Designing a minibinder against a bacterial histidine kinase

Target, a bacterial histidine kinase: MTSDIKPIFDTLADEESAIDWNRLLVEILTVFDCSTGTIHTLDRESQLLHLKAYQSIPEFLLPKMTVIPIGKGMAGIAAERKQPVQICNLQTDEQGVAKPSAKETKVKGSITVPFMLNGRLYGTLGIAKSVSYKFTSKEEEILMEIGEAISRKIVS

Starting binder: QDEEEDFEKLLNEVSFVLYDLIFGVEDEEEKKEVIKLIKEIMKRIIDEFDPKQRKEFKKVMKEFIELVEKLQ

In silico complex, binder last:
């Protein structure tokens, strides 16, 4: 994290304003020094995640991210597990499926967190760096807290 | 604009979408659809790169195909 996160929480605590999804995403990306991200919100009837904001997604691929079922992709898996999911073991552990060599690593640090409040899911936030990176437990906790604040705003 | 930076940016953006889409895929029909998408991405944008960048792009896309094939 490269910036103060207090303004994000102050904005979300303001009961009189609606969420500006694109601005919120940009602020989060700035604080975490990330270049790419998405916000999805849950439609409870369909159980589908609907895209509300994005940054740095190629336009011809955007239709593939507009509606995501729970359990599919990083967003759907984070929603299903109701916990953070990250791609993090590319350089040190070589866990999971086939990995590129260290010199040719194109797998970047990416994390998706669910928006949780009182055991209920309200959406997901996905963010990614342009470099190899493992998000720390503290960063995961802060992202989950942002998700909770977003959830409180959604229900308010 | 540095063409190397544009290549890396596009590769990162494509990779983010593919990672988001491929996890949780278990059905053989879903695997085939994702692999088809990866091949379409290669056809769509590979001619925008120089030969060295094309080789790197193909390598990364083949790694995603292998990842999809190994999913349960």
């Amino acid at each position: 994290m490269t910036s103060d996160i207090k303004p994000i929480f102050d904005t979300l605590a303001d009961e009189e304003s609606a969420i500006d999804w694109n601005r919120l995403l940009v602020e989060i990306l700035t604080v975490f020094d990330c270049s790419t991200g998405t916000i999805h919100t849950l439609d409870r009837e369909s159980q589908l995640l609907h895209l509300k904001a994005y940054q740095s997604i190629p336009e011809f691929l955007l239709p593939k991210m507009t509606v995501i079922p729970i359990g599919k992709g990083m967003a759907g898996i984070a929603a299903e597990r109701k916990q953070p999911v990250q791609i993090c073991n590319l350089q040190t552990d070589e866990q999971g499926v086939a990995k590129p060599s260290a010199k040719e690593t194109k797998v970047k640090g990416s994390i998706t967190v669910p928006f949780m409040l009182n055991g209920r899911l309200y959406g997901t936030l996905g963010i990614a760096k342009s470099v190899s990176y493992k998000f720390t437990s503290k960063e995961e906790e802060i992202l989950m807290e942002i998700g909770e604040a977003i959830s409180r705003k959604i229900v308010s | 604009q540095d063409e190397e930076e544009d290549f890396e940016k596009l590769l990162n953006e494509v990779s983010f979408v593919l990672y988001d889409l491929i996890f949780g895929v278990e059905d053989e029909e879903e695997k085939k659809e994702v692999i088809k998408l990866i091949k379409e991405i290669m056809k769509r944008i590979i001619d925008e790169f120089d030969p060295k960048q094309r080789k790197e792009f193909k390598k990364v896309m083949k790694e995603f195909i292998e990842l999809v094939e190994k999913l349960q």

Nothing was measured at the bench; all structures and binding outcomes were computed.

Trial 1 applied L11W+N12H+F23Y to the starting binder, the initial baseline. Leu11 had no stable contact, Asn12 touched target Lys108, and Phe23 lay against target Gly73, Met74, Ile77 and Ile87. Predicted affinity fell. His12 hydrogen-bonded to target Ser35 and Thr36, and Tyr23 reached target Val85, but binder Gly24 lost its backbone hydrogen bond to target Lys72. Placing a hydroxyl in a nonpolar patch may have been costly.

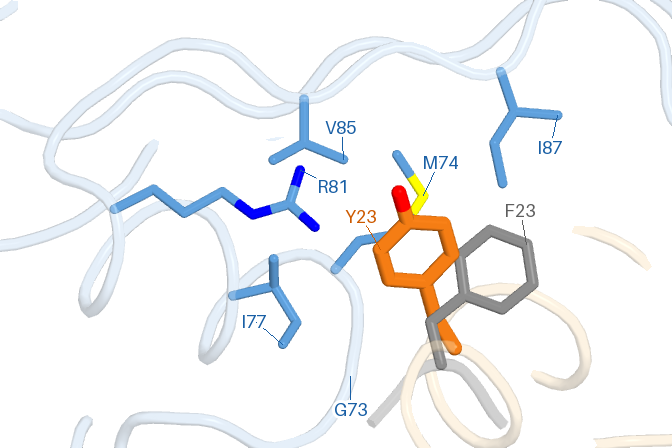
F23Y near target Met74, Ile77 and Ile87, with the old side chain gray, the new one orange and target residues blue. The close-ups each come from a single predicted structure, whose polar contacts are dashed; the discussion ignores those that don't recur across predictions.

Trial 2 made E13L+R44M+E63F. Glu13, in the binder's first helix, touched target Ser56 and Pro58; Arg44, in the second, touched target Phe60; Glu63, in the third, had no target partner. The changes were predicted to weaken binding greatly. Leu13 and Met44 kept those contacts and Phe63 found a patch around target Ala102, but binder Asp20 lost target Met65 and Ala75. The added hydrophobic groups may have unsettled the first helix.

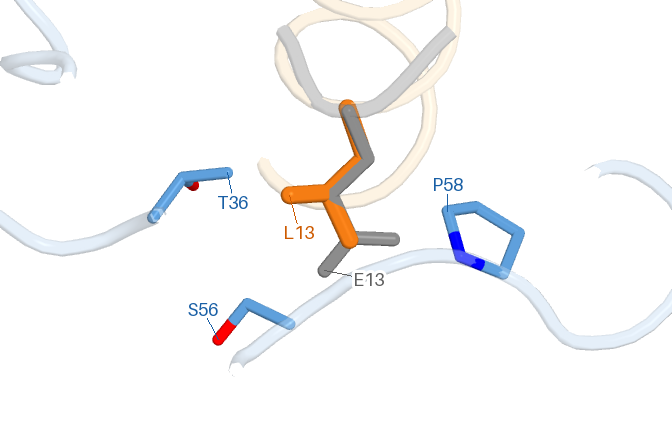
E13L beside target Thr36, Ser56 and Pro58.

Trial 3 tested L11E+I41W+L67W. Only Ile41 had steadily touched the target, at Phe60 and Leu61. This was a far poorer predicted binder. Glu11 formed a salt bridge with target Lys106, but Trp41 left target Phe60, the binder shifted, and its loop lost hydrogen bonds to target Lys72 and Gly73. Tryptophan was possibly too bulky at position 41.

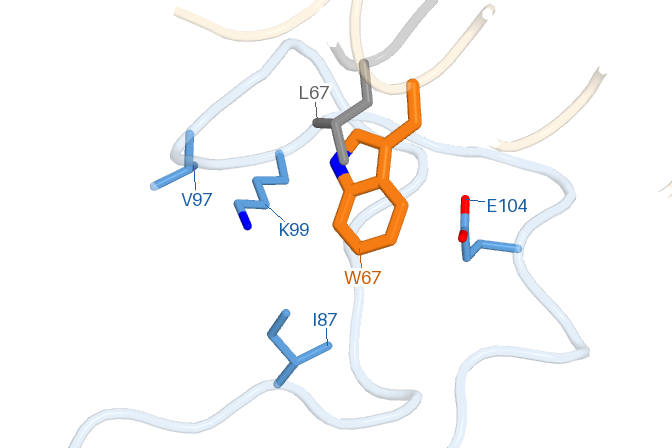
L67W with target Ile87, Val97, Lys99 and Glu104.

Trial 4 combined E13Y+R44E+E56M. Glu13 rested on target Ser56 and Pro58 and Arg44 on target Phe60, while Glu56 had no lasting contact. Predicted affinity fell sharply. Tyr13 kept the same partners, but Glu44 lost the target, perhaps because glutamate lacks arginine's reach and its attraction to aromatic rings.

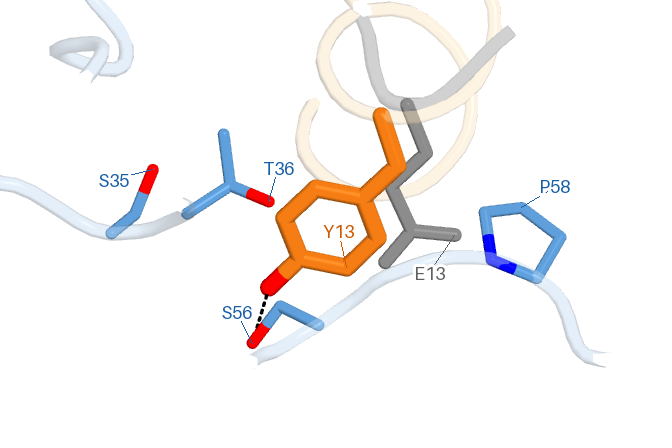
E13Y near target Thr36, Ser56 and Pro58.

Trial 5 introduced E8K+E13Q+F23M. Glu8 had no target partner, Glu13 touched target Ser56 and Pro58, and Phe23 covered the target's Met74, Ile77 and Ile87. The set was expected to reduce affinity. Gln13 preserved its contacts, whereas Met23 traded that patch for target Leu90. A flexible methionine may have settled poorly there.

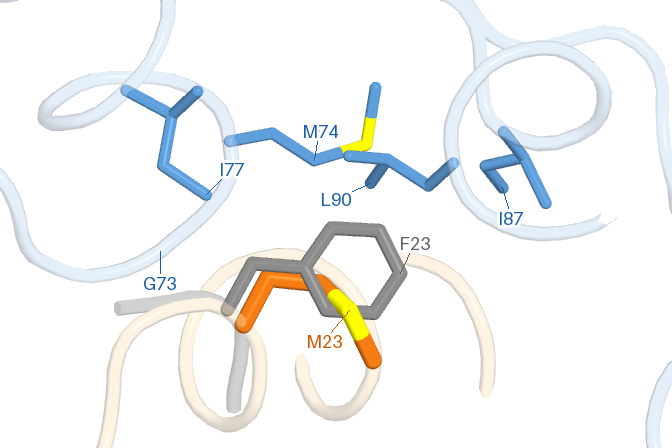
F23M among target Gly73, Met74, Ile87 and Leu90.

Trial 6 made F16H+G24Q+L37Q. Phe16 sat against target Thr36, Thr38, Ile57 and Ala128, Gly24 hydrogen-bonded to target Lys72, and Leu37 touched target Lys64. These changes were predicted to diminish binding severely. The binder could not be placed reliably, leaving its contacts unknown. Losing hydrophobic side chains or glycine's backbone freedom could have contributed.

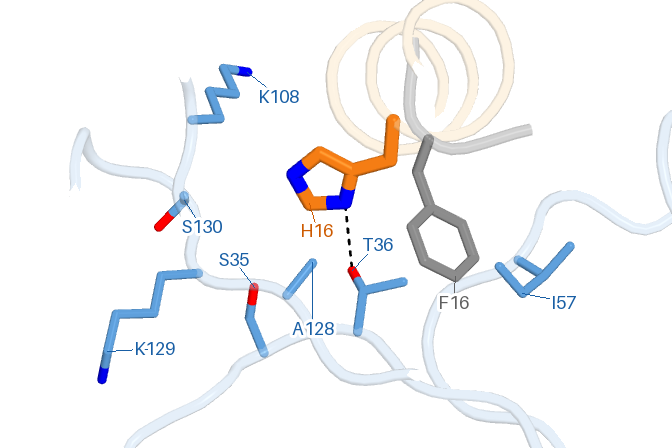
F16H with target Thr36, Ile57 and Ala128.

Trial 7 tested Y19R+D20N+K59E. Tyr19 touched target Ile87 and Val107, Asp20 touched target Met65 and hydrogen-bonded to the target backbone at Met74 and Ala75, and Lys59 had no steady contact. Predicted affinity was essentially unchanged, and the baseline stayed. Asn20 kept the Ala75 bond while Arg19 took over the backbone bond to Met74, suggesting an even exchange.

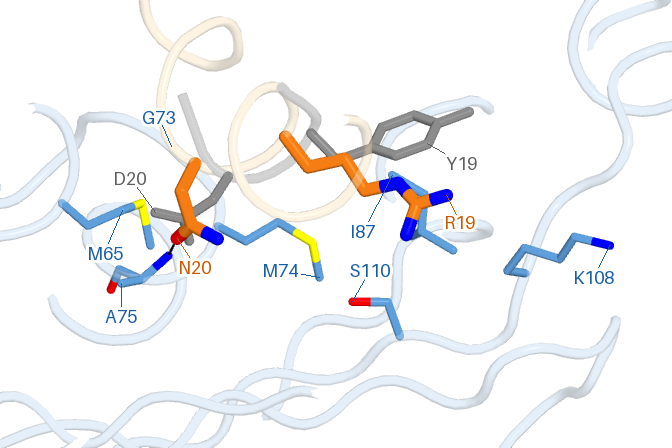
D20N+Y19R near target Met65, Met74, Ala75 and Ile87.

Trial 8 shortened side chains with N12G+D20S+F23A. Asn12 had touched target Lys108, Asp20 target Met65, Met74 and Ala75, and Phe23 the patch around target Ile77. Predicted affinity held about level, and the changes were not kept. Ser20 lost Ala75 and Ala23 lost target Ile77 and Ile87, yet their backbone bonds to target Met74 and Gly73 survived. The ring at position 23 appeared dispensable.

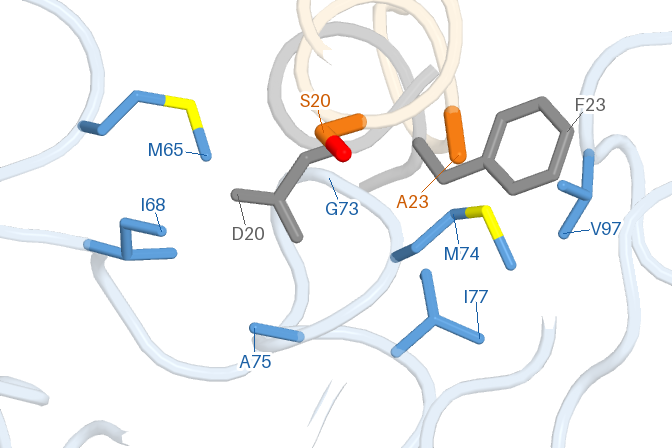
F23A+D20S beside target Met65, Gly73, Met74 and Ala75.

Trial 9 combined D20F+K59E+L67E. Asp20 lay against target Met65 and bonded to the nearby target backbone; Lys59 and Leu67 had no stable contacts. The combination was predicted to strengthen binding and became the baseline. Phe20 nestled among target Met65, Ile68, Met74 and Ala75, and Glu67 formed a salt bridge with target Lys103. A ring better suited to this nonpolar pocket, the charge pair, or both apparently outweighed lost loop bonds to target Lys72 and Gly73.

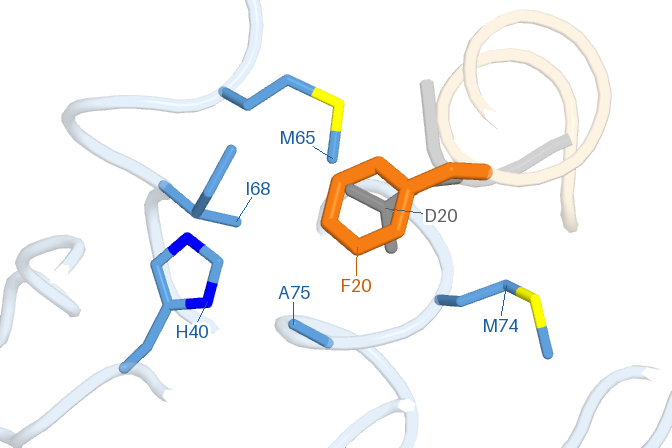
D20F among target His40, Met65, Ile68, Met74 and Ala75.

Trial 10 made V14Y+F16W+F20Y. Val14 grazed target Pro58 and Leu61, Phe16 touched target Thr36, Ile57 and Ala128, and Phe20 occupied the pocket by target Met65. The variant was a poorer predicted binder. Trp16 gained a hydrogen bond to target Ser110 and Tyr20 one to target Ala75, but binder Leu10 and Ile45 lost target Pro58 and Phe60, respectively. The extra bulk may have pried neighboring contacts apart.

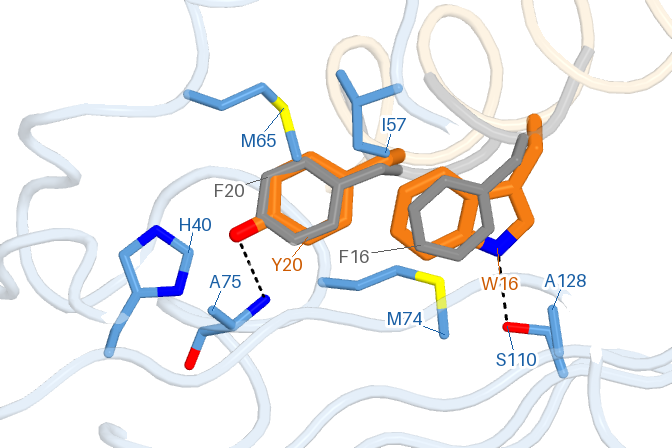
F20Y+F16W with target Ile57, Met65, Ala75 and Ser110.

Trial 11 introduced L10I+F16R+K70V. Leu10 touched target Pro58, Phe16 met target Thr36, Ile57 and Ala128, and Lys70 brushed target Gln91. Predicted affinity fell. Ile10 and Val70 made no steady contact, and Arg16 retained only Thr36. A charged group probably suited this largely nonpolar site poorly.

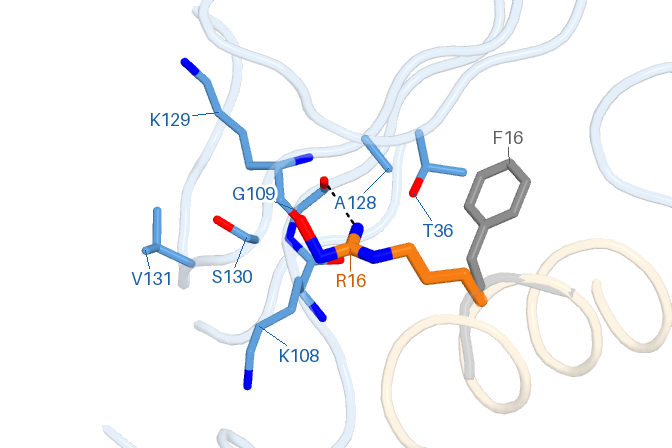
F16R near target Thr36, Lys108 and Ala128.

Trial 12 tested Y19N+F23A+V60A. Tyr19 touched target Ile87, Leu90 and Val107, Phe23 covered the patch around target Ile77, and Val60 touched target Lys106. The set was expected to enhance affinity and was carried forward as the baseline. Asn19 kept only Ile87 and Ala60 lost contact, but Ala23 restored the backbone bond to target Gly73. Binder Phe16 gained target Thr38, and binder Phe20 gained target His40 and Gly73. Smaller neighbors may have let both rings seat more closely.

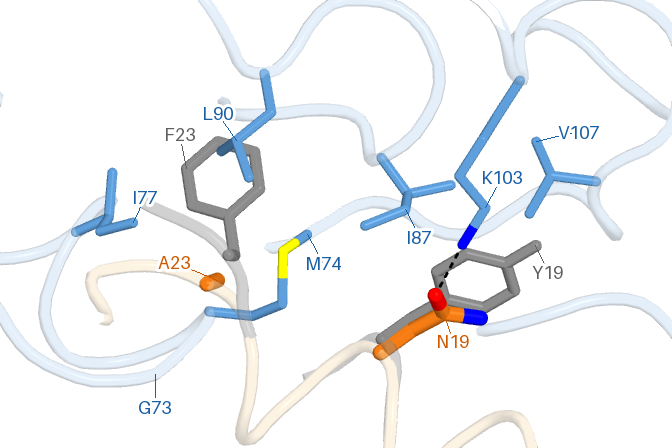
F23A+Y19N beside target Gly73, Met74, Ile87 and Val107.

Trial 13 combined F16I+A23G+E67K. Phe16 occupied the site by target Thr38 and Ile57, Ala23 touched target Gly73 and Met74, and Glu67 paired with target Lys103. The changes were predicted to diminish binding. Ile16 lost Thr38 and Ile57, Gly23 kept only its backbone bond, and the salt bridge disappeared. Looser packing and repulsion between lysines were both plausible causes.

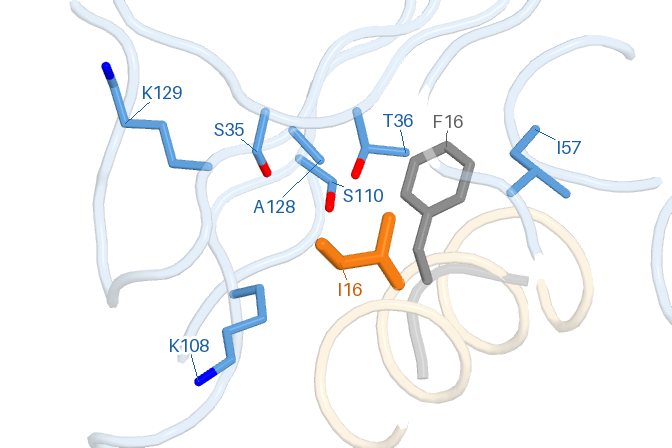
F16I with target Thr36, Ile57, Lys108 and Ala128.

Trial 14 made E13Q+D27S+K39N. Only Glu13 had lasting contacts, with target Ser56 and Pro58. Predicted affinity hardly moved, so the baseline stood. Gln13 kept both partners, suggesting that this position did not need a negative charge.

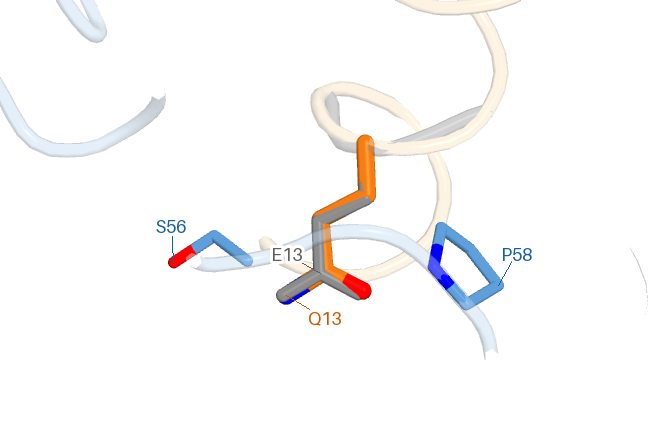
E13Q beside target Ser56 and Pro58.

Trial 15 tested L10M+A23L+G24Y. Leu10 touched target Pro58, Ala23 met target Gly73 and Met74, and Gly24 hydrogen-bonded to target Lys72. Predicted affinity fell steeply. No dependable arrangement of the complex emerged, so crowding in the binder's loop remained only a guess.

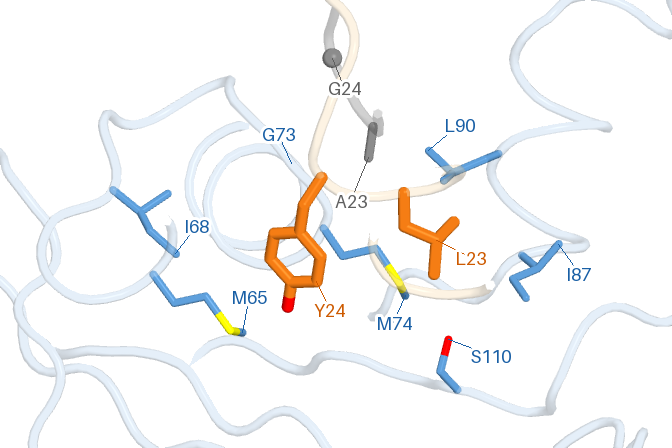
A23L+G24Y near target Met65, Gly73, Met74 and Ile87.

Trial 16 introduced N12D+E13Y+E30T. Asn12 skimmed target Lys108 and Ser130, Glu13 touched target Ser56 and Pro58, and Glu30 formed a salt bridge with target Lys72. The set was expected to reduce affinity greatly. Tyr13 kept its partners, but target Lys72 lost both that bridge and its bond to binder Gly24, pairing with binder Asp27 instead. This rearrangement may have been costly, though Tyr13 had also accompanied a large predicted loss in trial 4.

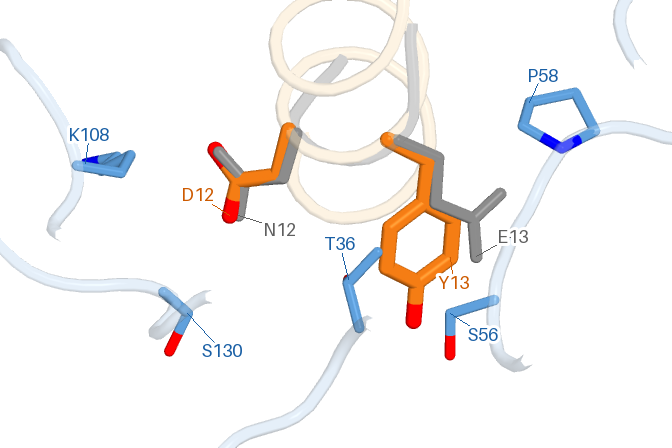
E13Y+N12D with target Ser56, Pro58, Lys108 and Ser130.

Trial 17 combined F16H+A23L+G24Y. Phe16 touched target Thr36, Thr38, Ile57 and Ala128, while Ala23 and Gly24 held the target from Lys72 to Met74. This was a much poorer predicted binder. Its position was too uncertain to read contacts from, but the result echoed trials 6 and 15, which also replaced Gly24.

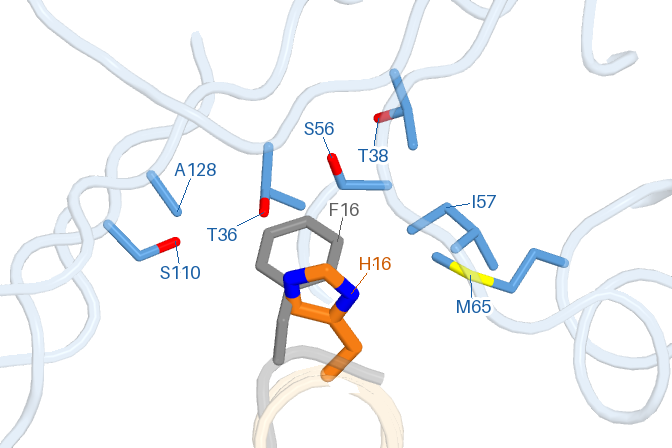
F16H, with the variant overlaid on the baseline's pose, near target Thr36, Thr38, Ile57 and Ala128.

The best design came from trial 12 and carried D20F+K59E+L67E together with Y19N+F23A+V60A. It was a far better predicted binder than the start, with a confidently modelled interface.

Final binder: QDEEEDFEKLLNEVSFVLNFLIAGVEDEEEKKEVIKLIKEIMKRIIDEFDPKQRKEFKEAMKEFIEEVEKLQ

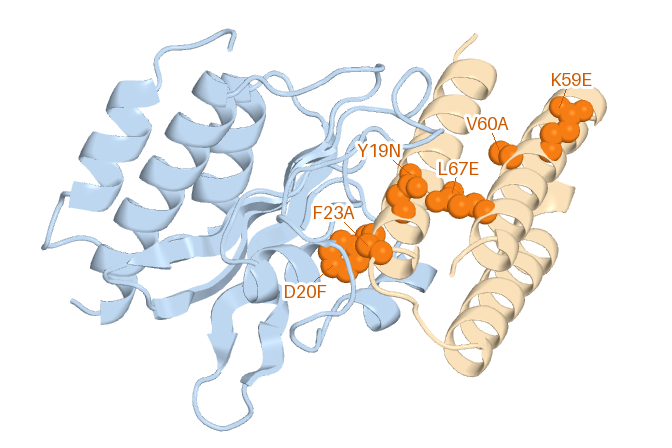
The whole final complex, with the target pale blue, the binder pale orange and side chains that differ from the start as orange spheres.

Because changes always came in groups, preferences at single positions remained inferences. The predictions favored a first helix anchored by phenylalanines: Phe16 against target Thr36, Thr38, Ile57 and Ala128, and Phe20 in the pocket lined by target His40, Met65, Ile68 and Met74. They favored compact binder residues nearby, with Asn19 on target Ile87 and the backbones of Ala23 and Gly24 bonding to target Gly73 and Lys72. Hydrophobic binder residues Leu10, Val17, Leu21, Leu37, Ile41 and Ile45, along with Arg44, covered the target from Ile57 to Met65. At the edges, binder Glu30 and Glu67 paired with target Lys72 and Lys103, and binder position 13 accepted glutamate or glutamine.

The predictions disfavored sets that replaced the binder's Phe16, enlarged Gly24 or Ile41, put leucine or tyrosine at position 13, or removed Arg44 or either salt bridge. Overall, they favored closely seated nonpolar anchors and a compact loop over extra contacts from bulkier side chains.